Student: Which surface of the target, osmotically inducible protein C, does this minibinder cover?

Target: MKLTIKHDDIEADLSYGPLAIGKENGYSPLQLLVSSIAGCSAIVFRTILEKKRITYDTFTIETEIGRSEALSKPVESVHLHYKIKAQNITEEQLDKALQLAVKNCTIVQSVKDSIKVTETIELIK

Starting binder: GPPSPEVIRLIEALLAAARRGDADGARAANDALMRVATPDEDEDVEDAVIVGIMIADRAGDPALKRVLEALLRRVNDQMERRRRQ

Folding the sequences together gives this model.
């Protein structure tokens, strides 16, 4: 991956196309960090649901971010709130599957010593 | 409740075998788990095999992944039989 920096633009050459990074001309580094955490958890969670033969329609993730009071305000916590429409499964079973997903998510495990990642899930019938 | 110490040990053996690419070791640990685990522990065994599949996938080891997927089918079949008793 190569980044090209110009006066008004930062662009990363990703495999599915260029990614703009910035406050006004792209996605913020914060959005990209949180998206990678949430997206990794989603990929693993989806894999687990499929391996458990759980039938679901769709699911969504909403994120809440906590930042420390330190000068640079580093990200201190990320909460992942899942909502899933599924049949023939309990919220307890989904919660256990989500905990397994987060525990086995490479990105979450990579940041766990600096960012507290928490998760909740709501079953929508 | 938590799994028994014996089930925990066998789960760790299965995952250690998966991490080193040892399909025979993973199969042996799963066979022991299927004999030892109670119905209340079946989901813990299923979860361990799923984690093993993810380990094999991340390592780019398709032969191990196929073995672990076959082991998962055996675990799932046993879980279904025990629910119907």
């Amino acid at each position: 991956m190569k980044l090209t920096i110009k006066h008004d633009d930062i662009e990363a050459d990703l495999s599915y196309g260029p990614l703009a990074i910035g406050k006004e001309n792209g996605y913020s580094p914060l959005q990209l960090l949180v998206s990678s955490i949430a997206g990794c958890s989603a990929i693993v969670f989806r894999t687990i649901l499929e391996k458990k033969r759980i039938t679901y329609d769709t699911f969504t993730i909403e994120t809440e971010i906590g930042r420390s009071e330190a000068l640079s305000k580093p990200v201190e916590s990320v909460h992942l709130h899942y909502k899933i429409k599924a049949q023939n499964i309990t919220e307890e079973q989904l919660d256990k599957a989500l905990q397994l997903a987060v525990k086995n998510c490479t990105i979450v495990q990579s940041v766990k010593d600096s960012i507290k990642v928490t998760e909740t899930i709501e079953l929508i019938k | 409740g938590p799994p028994s110490p014996e089930v925990i040990r066998l789960i760790e053996a299965l995952l250690a075998a998966a991490r080193r690419g040892d399909a025979d070791g993973a199969r042996a640990a799963n066979d022991a788990l299927m004999r030892v685990a109670t119905p209340d522990e079946d989901e813990d065994v299923e979860d361990a095999v799923i984690v093993g599949i993810m380990i094999a996938d991340r390592a780019g080891d398709p032969a191990l992944k196929r073995v672990l997927e076959a082991l998962l089918r055996r675990v799932n079949d046993q879980m279904e039989r025990r629910r119907r008793q």

Tutor: A mostly helical patch, where the target's V44, I48 and L100 lie beside N104 and the positively charged K51, K52, R53 and K96. The binder meets it with helices 3 and 4. All structures and outcomes here are computed predictions, not measurements.

Student: Could the binder mutations E43R, D44G, E46L and R73F boost affinity?

Tutor: No, predicted binding falls sharply. Binder E43 and E46 originally form salt bridges with target K52, and D44 with target K96. Removing those acids probably hurts, but this candidate has no reliable pose to interpret.

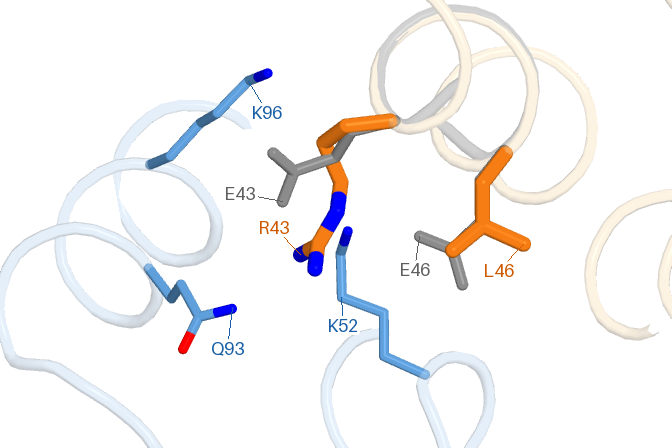
E43R and E46L overlaid on the earlier pose near target K52, Q93 and K96, with old side chains gray, new ones orange and target residues blue. Each close-up shows one of several predicted models, with close polar atoms joined by dashes; the text follows the consensus of the predictions, so the two can differ.

Student: What are R58G and R73V likely to do?

Tutor: Likely nothing to binding. Binder R58 gives up a hydrogen bond to target N104's backbone, and R73 only grazes target R53 to begin with. Neither seems essential, and the starting design remains our baseline.

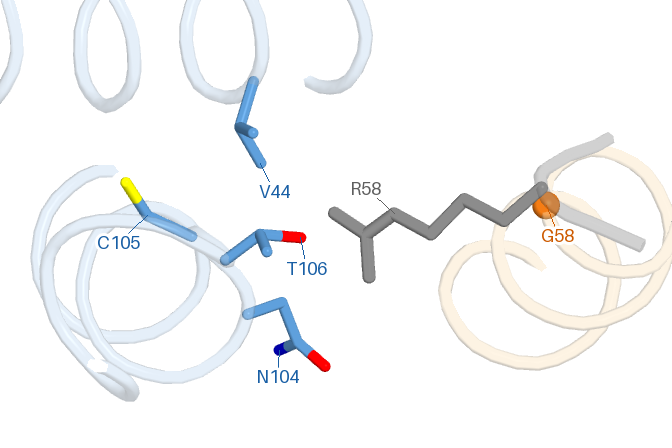
R58G near target V44, N104, C105 and T106.

Student: Which binds more tightly, the M54L and E69D candidate or the baseline?

Tutor: The candidate, by prediction, so it becomes the baseline. In helix 3, L54 rests against target V44 and T47, where methionine reaches V44, I48 and N104. In helix 4, the shorter D69 keeps the salt bridge to target K51, and binder I53 now lies against that lysine too. The fit may be snugger, but neither mutation can claim the credit alone.

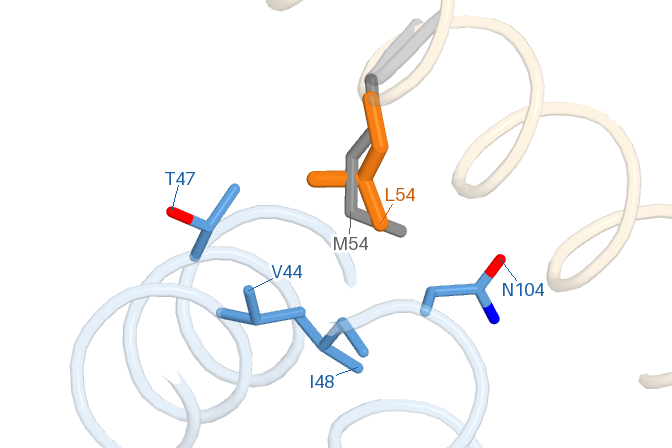
M54L near target V44, T47, I48 and N104.

Student: Could R73D strengthen binding?

Tutor: No, it likely stays level. Aspartate turns a glancing contact with target R53 into a salt bridge, but exposed charge pairs often gain little over contact with water. The baseline stands.

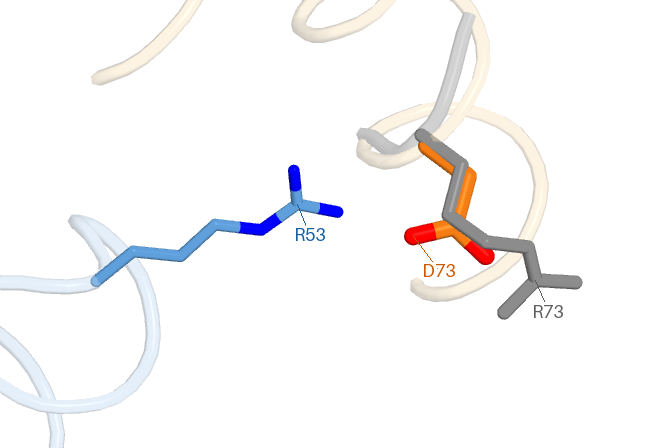
R73D near target R53.

Student: What should we expect from E43W with I53H?

Tutor: About the same predicted binding, so neither is kept. Binder W43 trades salt bridges to target K52 and K96 for packing against K52 and Q93. Binder H53 stays against target K51 and adds a hydrogen bond. Gains and losses may cancel.

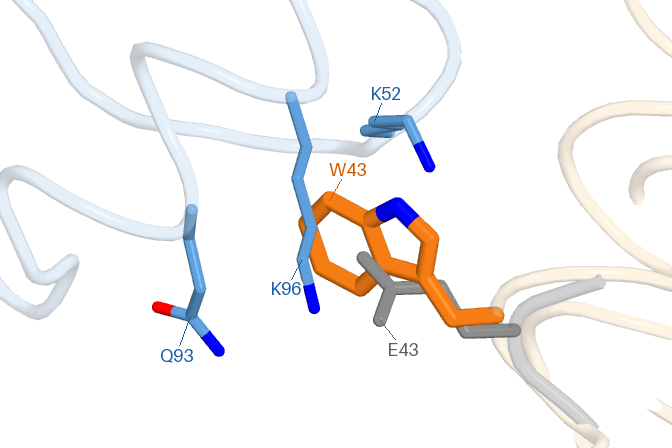
E43W near target K52, Q93 and K96.

Student: How do D44N, I53R, R58S and R73L compare with the baseline?

Tutor: The baseline is predicted to bind more tightly. Binder D44 and E43 both lose their salt bridges to target K96, and the new arginine puts positive charge near target K51. Both effects are plausible culprits. Binder S58 also drops the backbone hydrogen bond to target N104, while L73 merely brushes target R53.

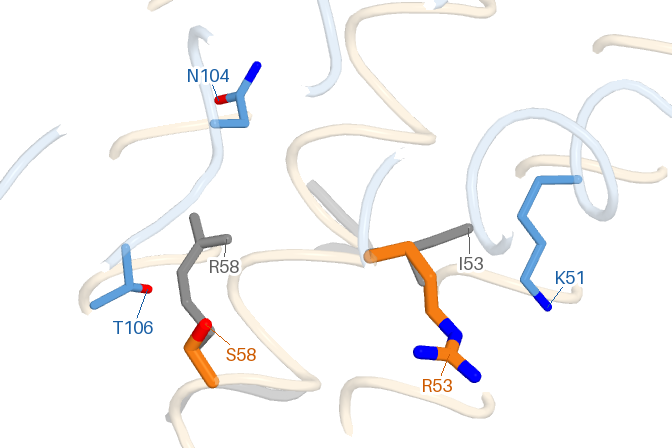
R58S and I53R near target K51, N104 and T106.

Student: Could E43M, L54P, R58N and L72S improve affinity?

Tutor: No, it likely drops steeply. Binder M43 cannot form the lysine salt bridges, S72 leaves target K51, and P54 retains target V44 but not T47. The pose shifts, with N58 hydrogen-bonding to target T106. Proline may distort helix 3, though its effect isn't isolated.

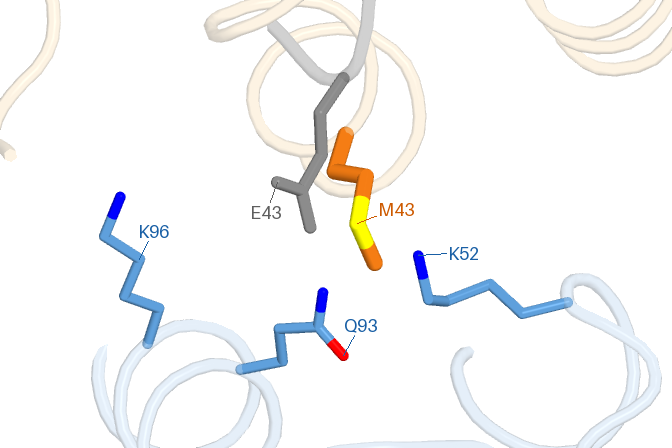
E43M near target K52, Q93 and K96.

Student: What is E46Q likely to do?

Tutor: Likely enhance binding, and it joins the baseline. Binder Q46 replaces a salt bridge to target K52 with a hydrogen bond and packing, while binder N76 gains a hydrogen bond to target K51's backbone. With binder E43 and D47 already near K52, a neutral amide may fit better than another acid.

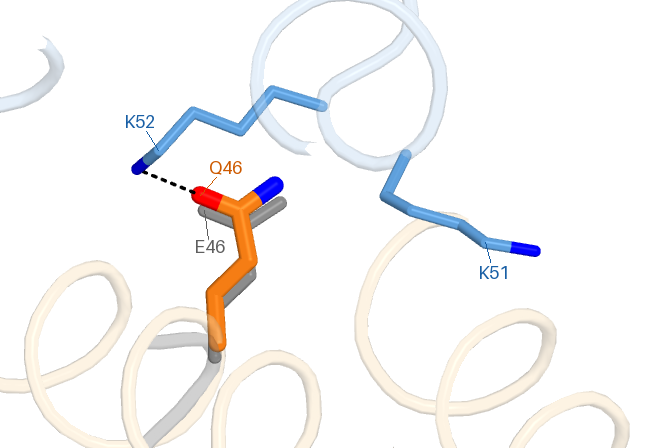
E46Q near target K51 and K52.

Student: Which holds the target better, Q46Y or the baseline?

Tutor: The baseline, by a wide predicted margin. Tyrosine lies against target K51 and K52 and bonds to K51's backbone, but binder N76 loses its own bond there, and both N76 and D77 lose contact with target R53. The ring seems to displace helix 4's contacts.

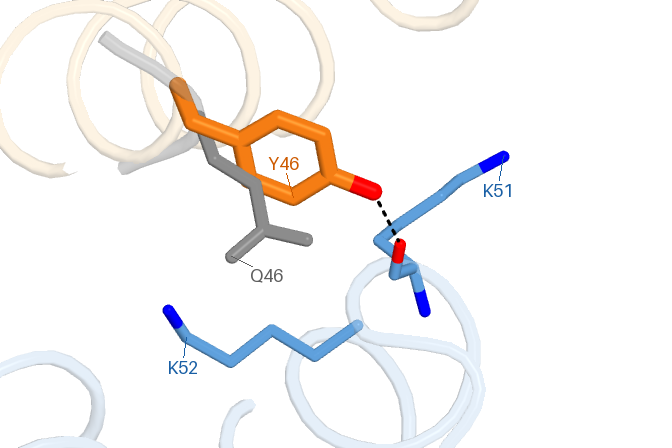
Q46Y near target K51 and K52.

Student: Could E43Q with E80F boost binding?

Tutor: No, it likely weakens. Binder Q43 gives up the salt bridges to target K52 and K96 and just skims Q93. In helix 4, F80 loses the glutamate's salt bridge to target R53. Unlike Q46, neither finds a firm replacement contact.

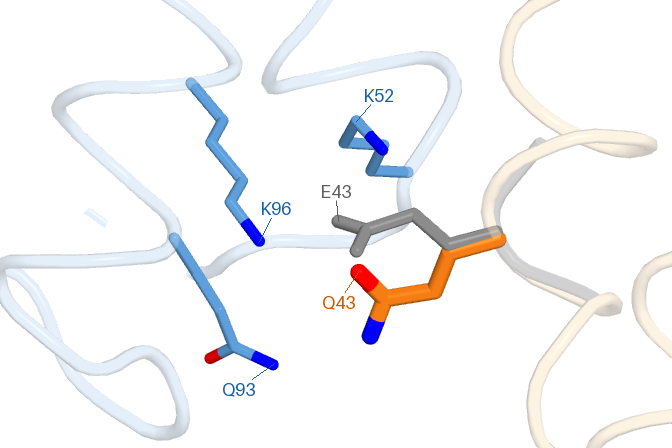
E43Q near target K52, Q93 and K96.

Student: What might E43K, I53Y, D69R and E80I do?

Tutor: Likely diminish binding greatly. Binder Y53 still leans on target K51, but the other mutations remove acids paired with target K51, K52, R53 and K96. Binder R69 also sets positive charge beside K51. Charge mismatch is a reasonable inference.

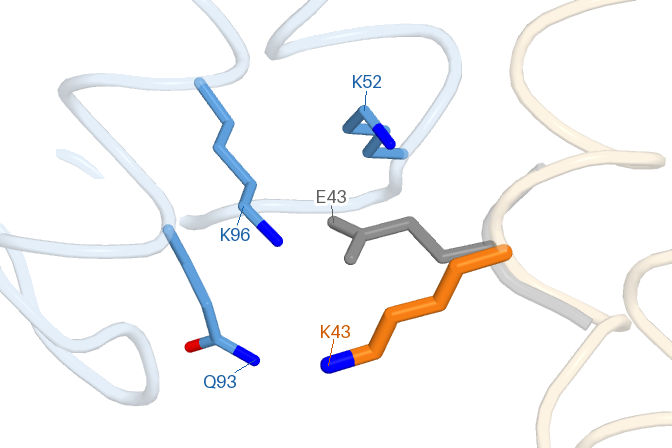
E43K near target K52, Q93 and K96.

Student: How does a candidate with D47N, K65E, L72I and R73D compare?

Tutor: It is predicted to bind more tightly, and all four mutations carry forward. Binder N47 swaps a salt bridge to target K52 for a hydrogen bond and stays against target L100. K65E removes a positive charge near target K51, I72 eases away from that lysine, and D73 pairs with target R53. Binder I50 also gains target I48. R73D alone makes no clear difference earlier, so the benefit probably needs at least one of the others.

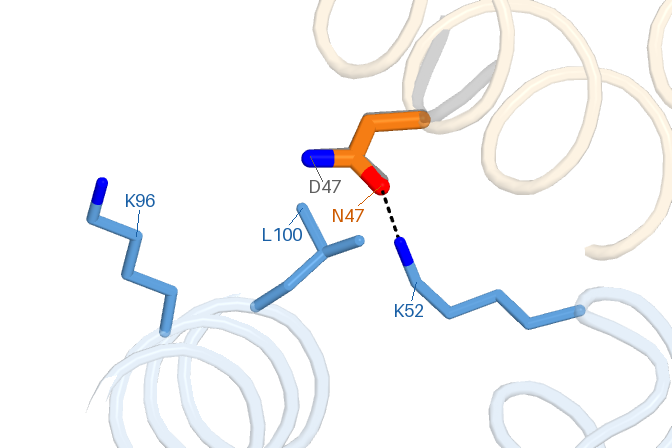
D47N near target K52, K96 and L100.

Student: Could N76Q raise affinity?

Tutor: No, predicted affinity falls a long way. Binder Q76 still lies against target R53 but loses the hydrogen bond to target K51's backbone. The amide is the same, so the extra carbon probably misplaces it.

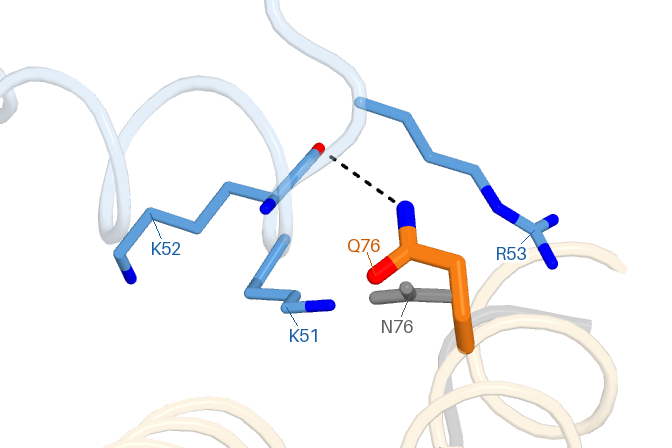
N76Q near target K51, K52 and R53.

Student: What are I53V and E80K likely to do?

Tutor: Likely weaken binding. The smaller binder V53 hardly reaches target K51, and K80 forfeits the salt bridge to target R53. Either loss could matter.

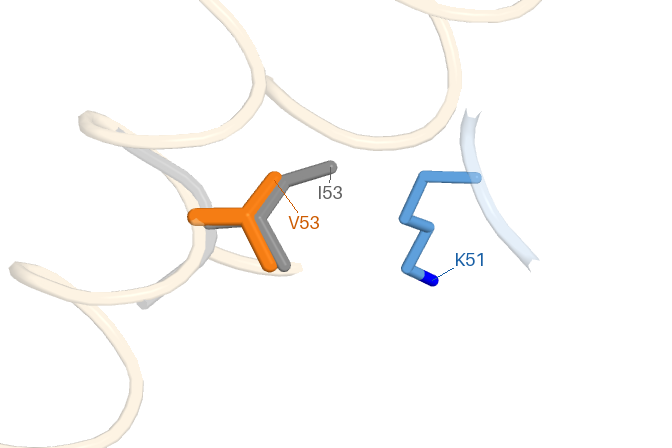
I53V near target K51.

Student: Which binds better, I50F with E80K or the baseline?

Tutor: The baseline, with a large predicted lead. In helix 3, F50 gains target V44 and T47 but leaves K52, and binder L54 loses V44. Binder K80 again forms no salt bridge. The drop exceeds the previous E80K candidate's, suggesting the ring crowds this spot.

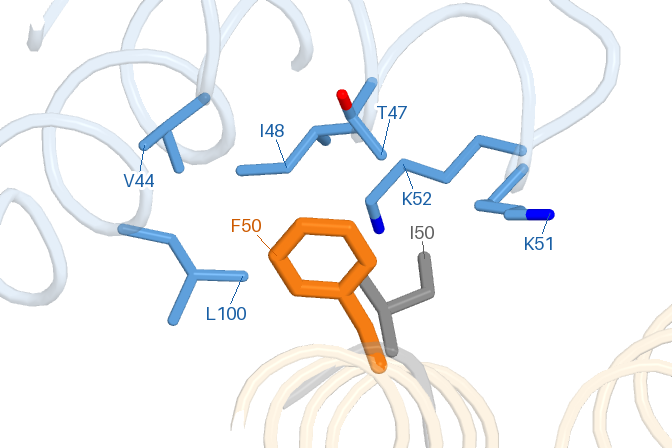
I50F near target V44, T47, I48, K51, K52 and L100.

Student: Could I50F, V51Q, I53W and D69Q tighten binding?

Tutor: No, it likely weakens greatly. Binder F50 again leaves target K52, Q51 keeps target L100 but loses N104, and W53 spreads over target T47 and K51. Binder Q69 offers K51 a hydrogen bond in place of a salt bridge. Excess bulk may be the problem, but the causes aren't separable.

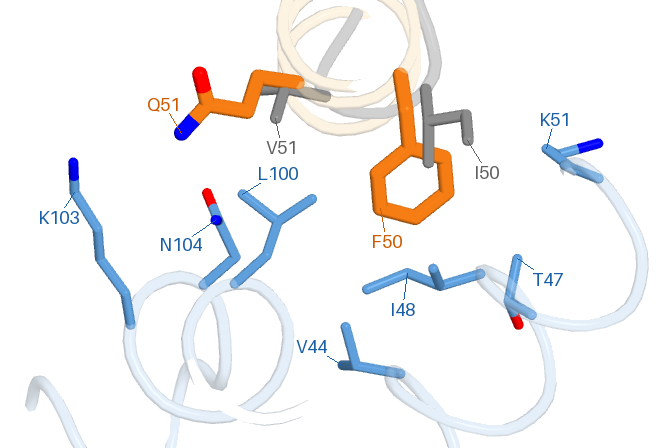
I50F and V51Q near target V44, T47, I48, K51, L100, K103 and N104.

Student: What would D69Y do?

Tutor: Likely reduce binding. Binder Y69 rests against target K51 but cannot replace the aspartate's salt bridge, suggesting that charge matters here.

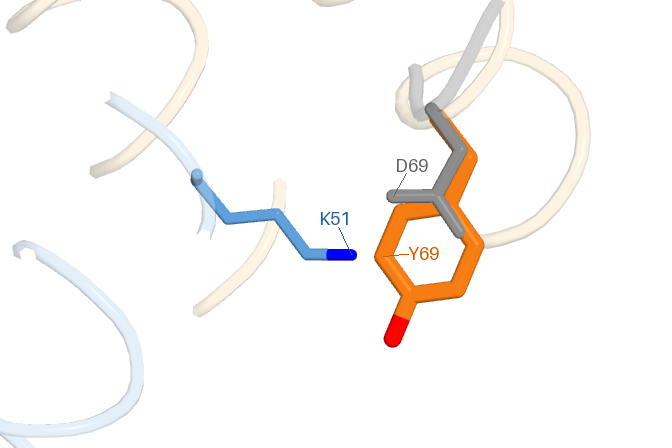
D69Y near target K51.

Student: Which design is best overall?

Tutor: The one carrying E46Q, D47N, M54L, K65E, E69D, L72I and R73D. It has a confidently modelled interface and far better predicted binding than the start.

Final binder: GPPSPEVIRLIEALLAAARRGDADGARAANDALMRVATPDEDEDVQNAVIVGILIADRAGDPALERVLDALIDRVNDQMERRRRQ

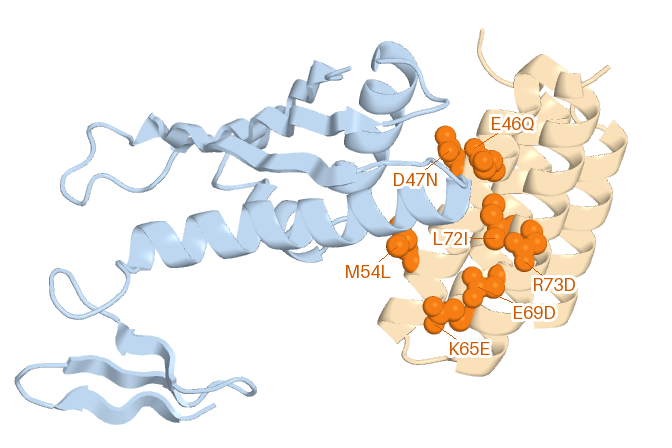
The final complex, with the target pale blue, the binder pale orange and side chains that differ from the start as orange spheres.

Student: So what does this target want from a binder?

Tutor: The predictions favor medium-sized aliphatic side chains on helix 3. Binder I50, V51 and L54 together cover target V44, T47, I48, L100 and N104, while binder I53 lies along target K51.

Around them, the predictions favor acids mixed with amides. Target K52 takes binder E43, Q46 and N47, although the evidence for E43 and N47 comes only from combined mutations. Target K51 takes binder D69 at its side chain and the short N76 at its backbone. Target R53 faces binder D73, D77 and E80. Binder positions 58 and 73 appear more forgiving.

The predictions argue against lengthening binder N76, or putting tyrosine at binder position 46 or 69. Less directly, they discourage phenylalanine at 50, proline within helix 3, and positive charges facing the target's lysines and arginine.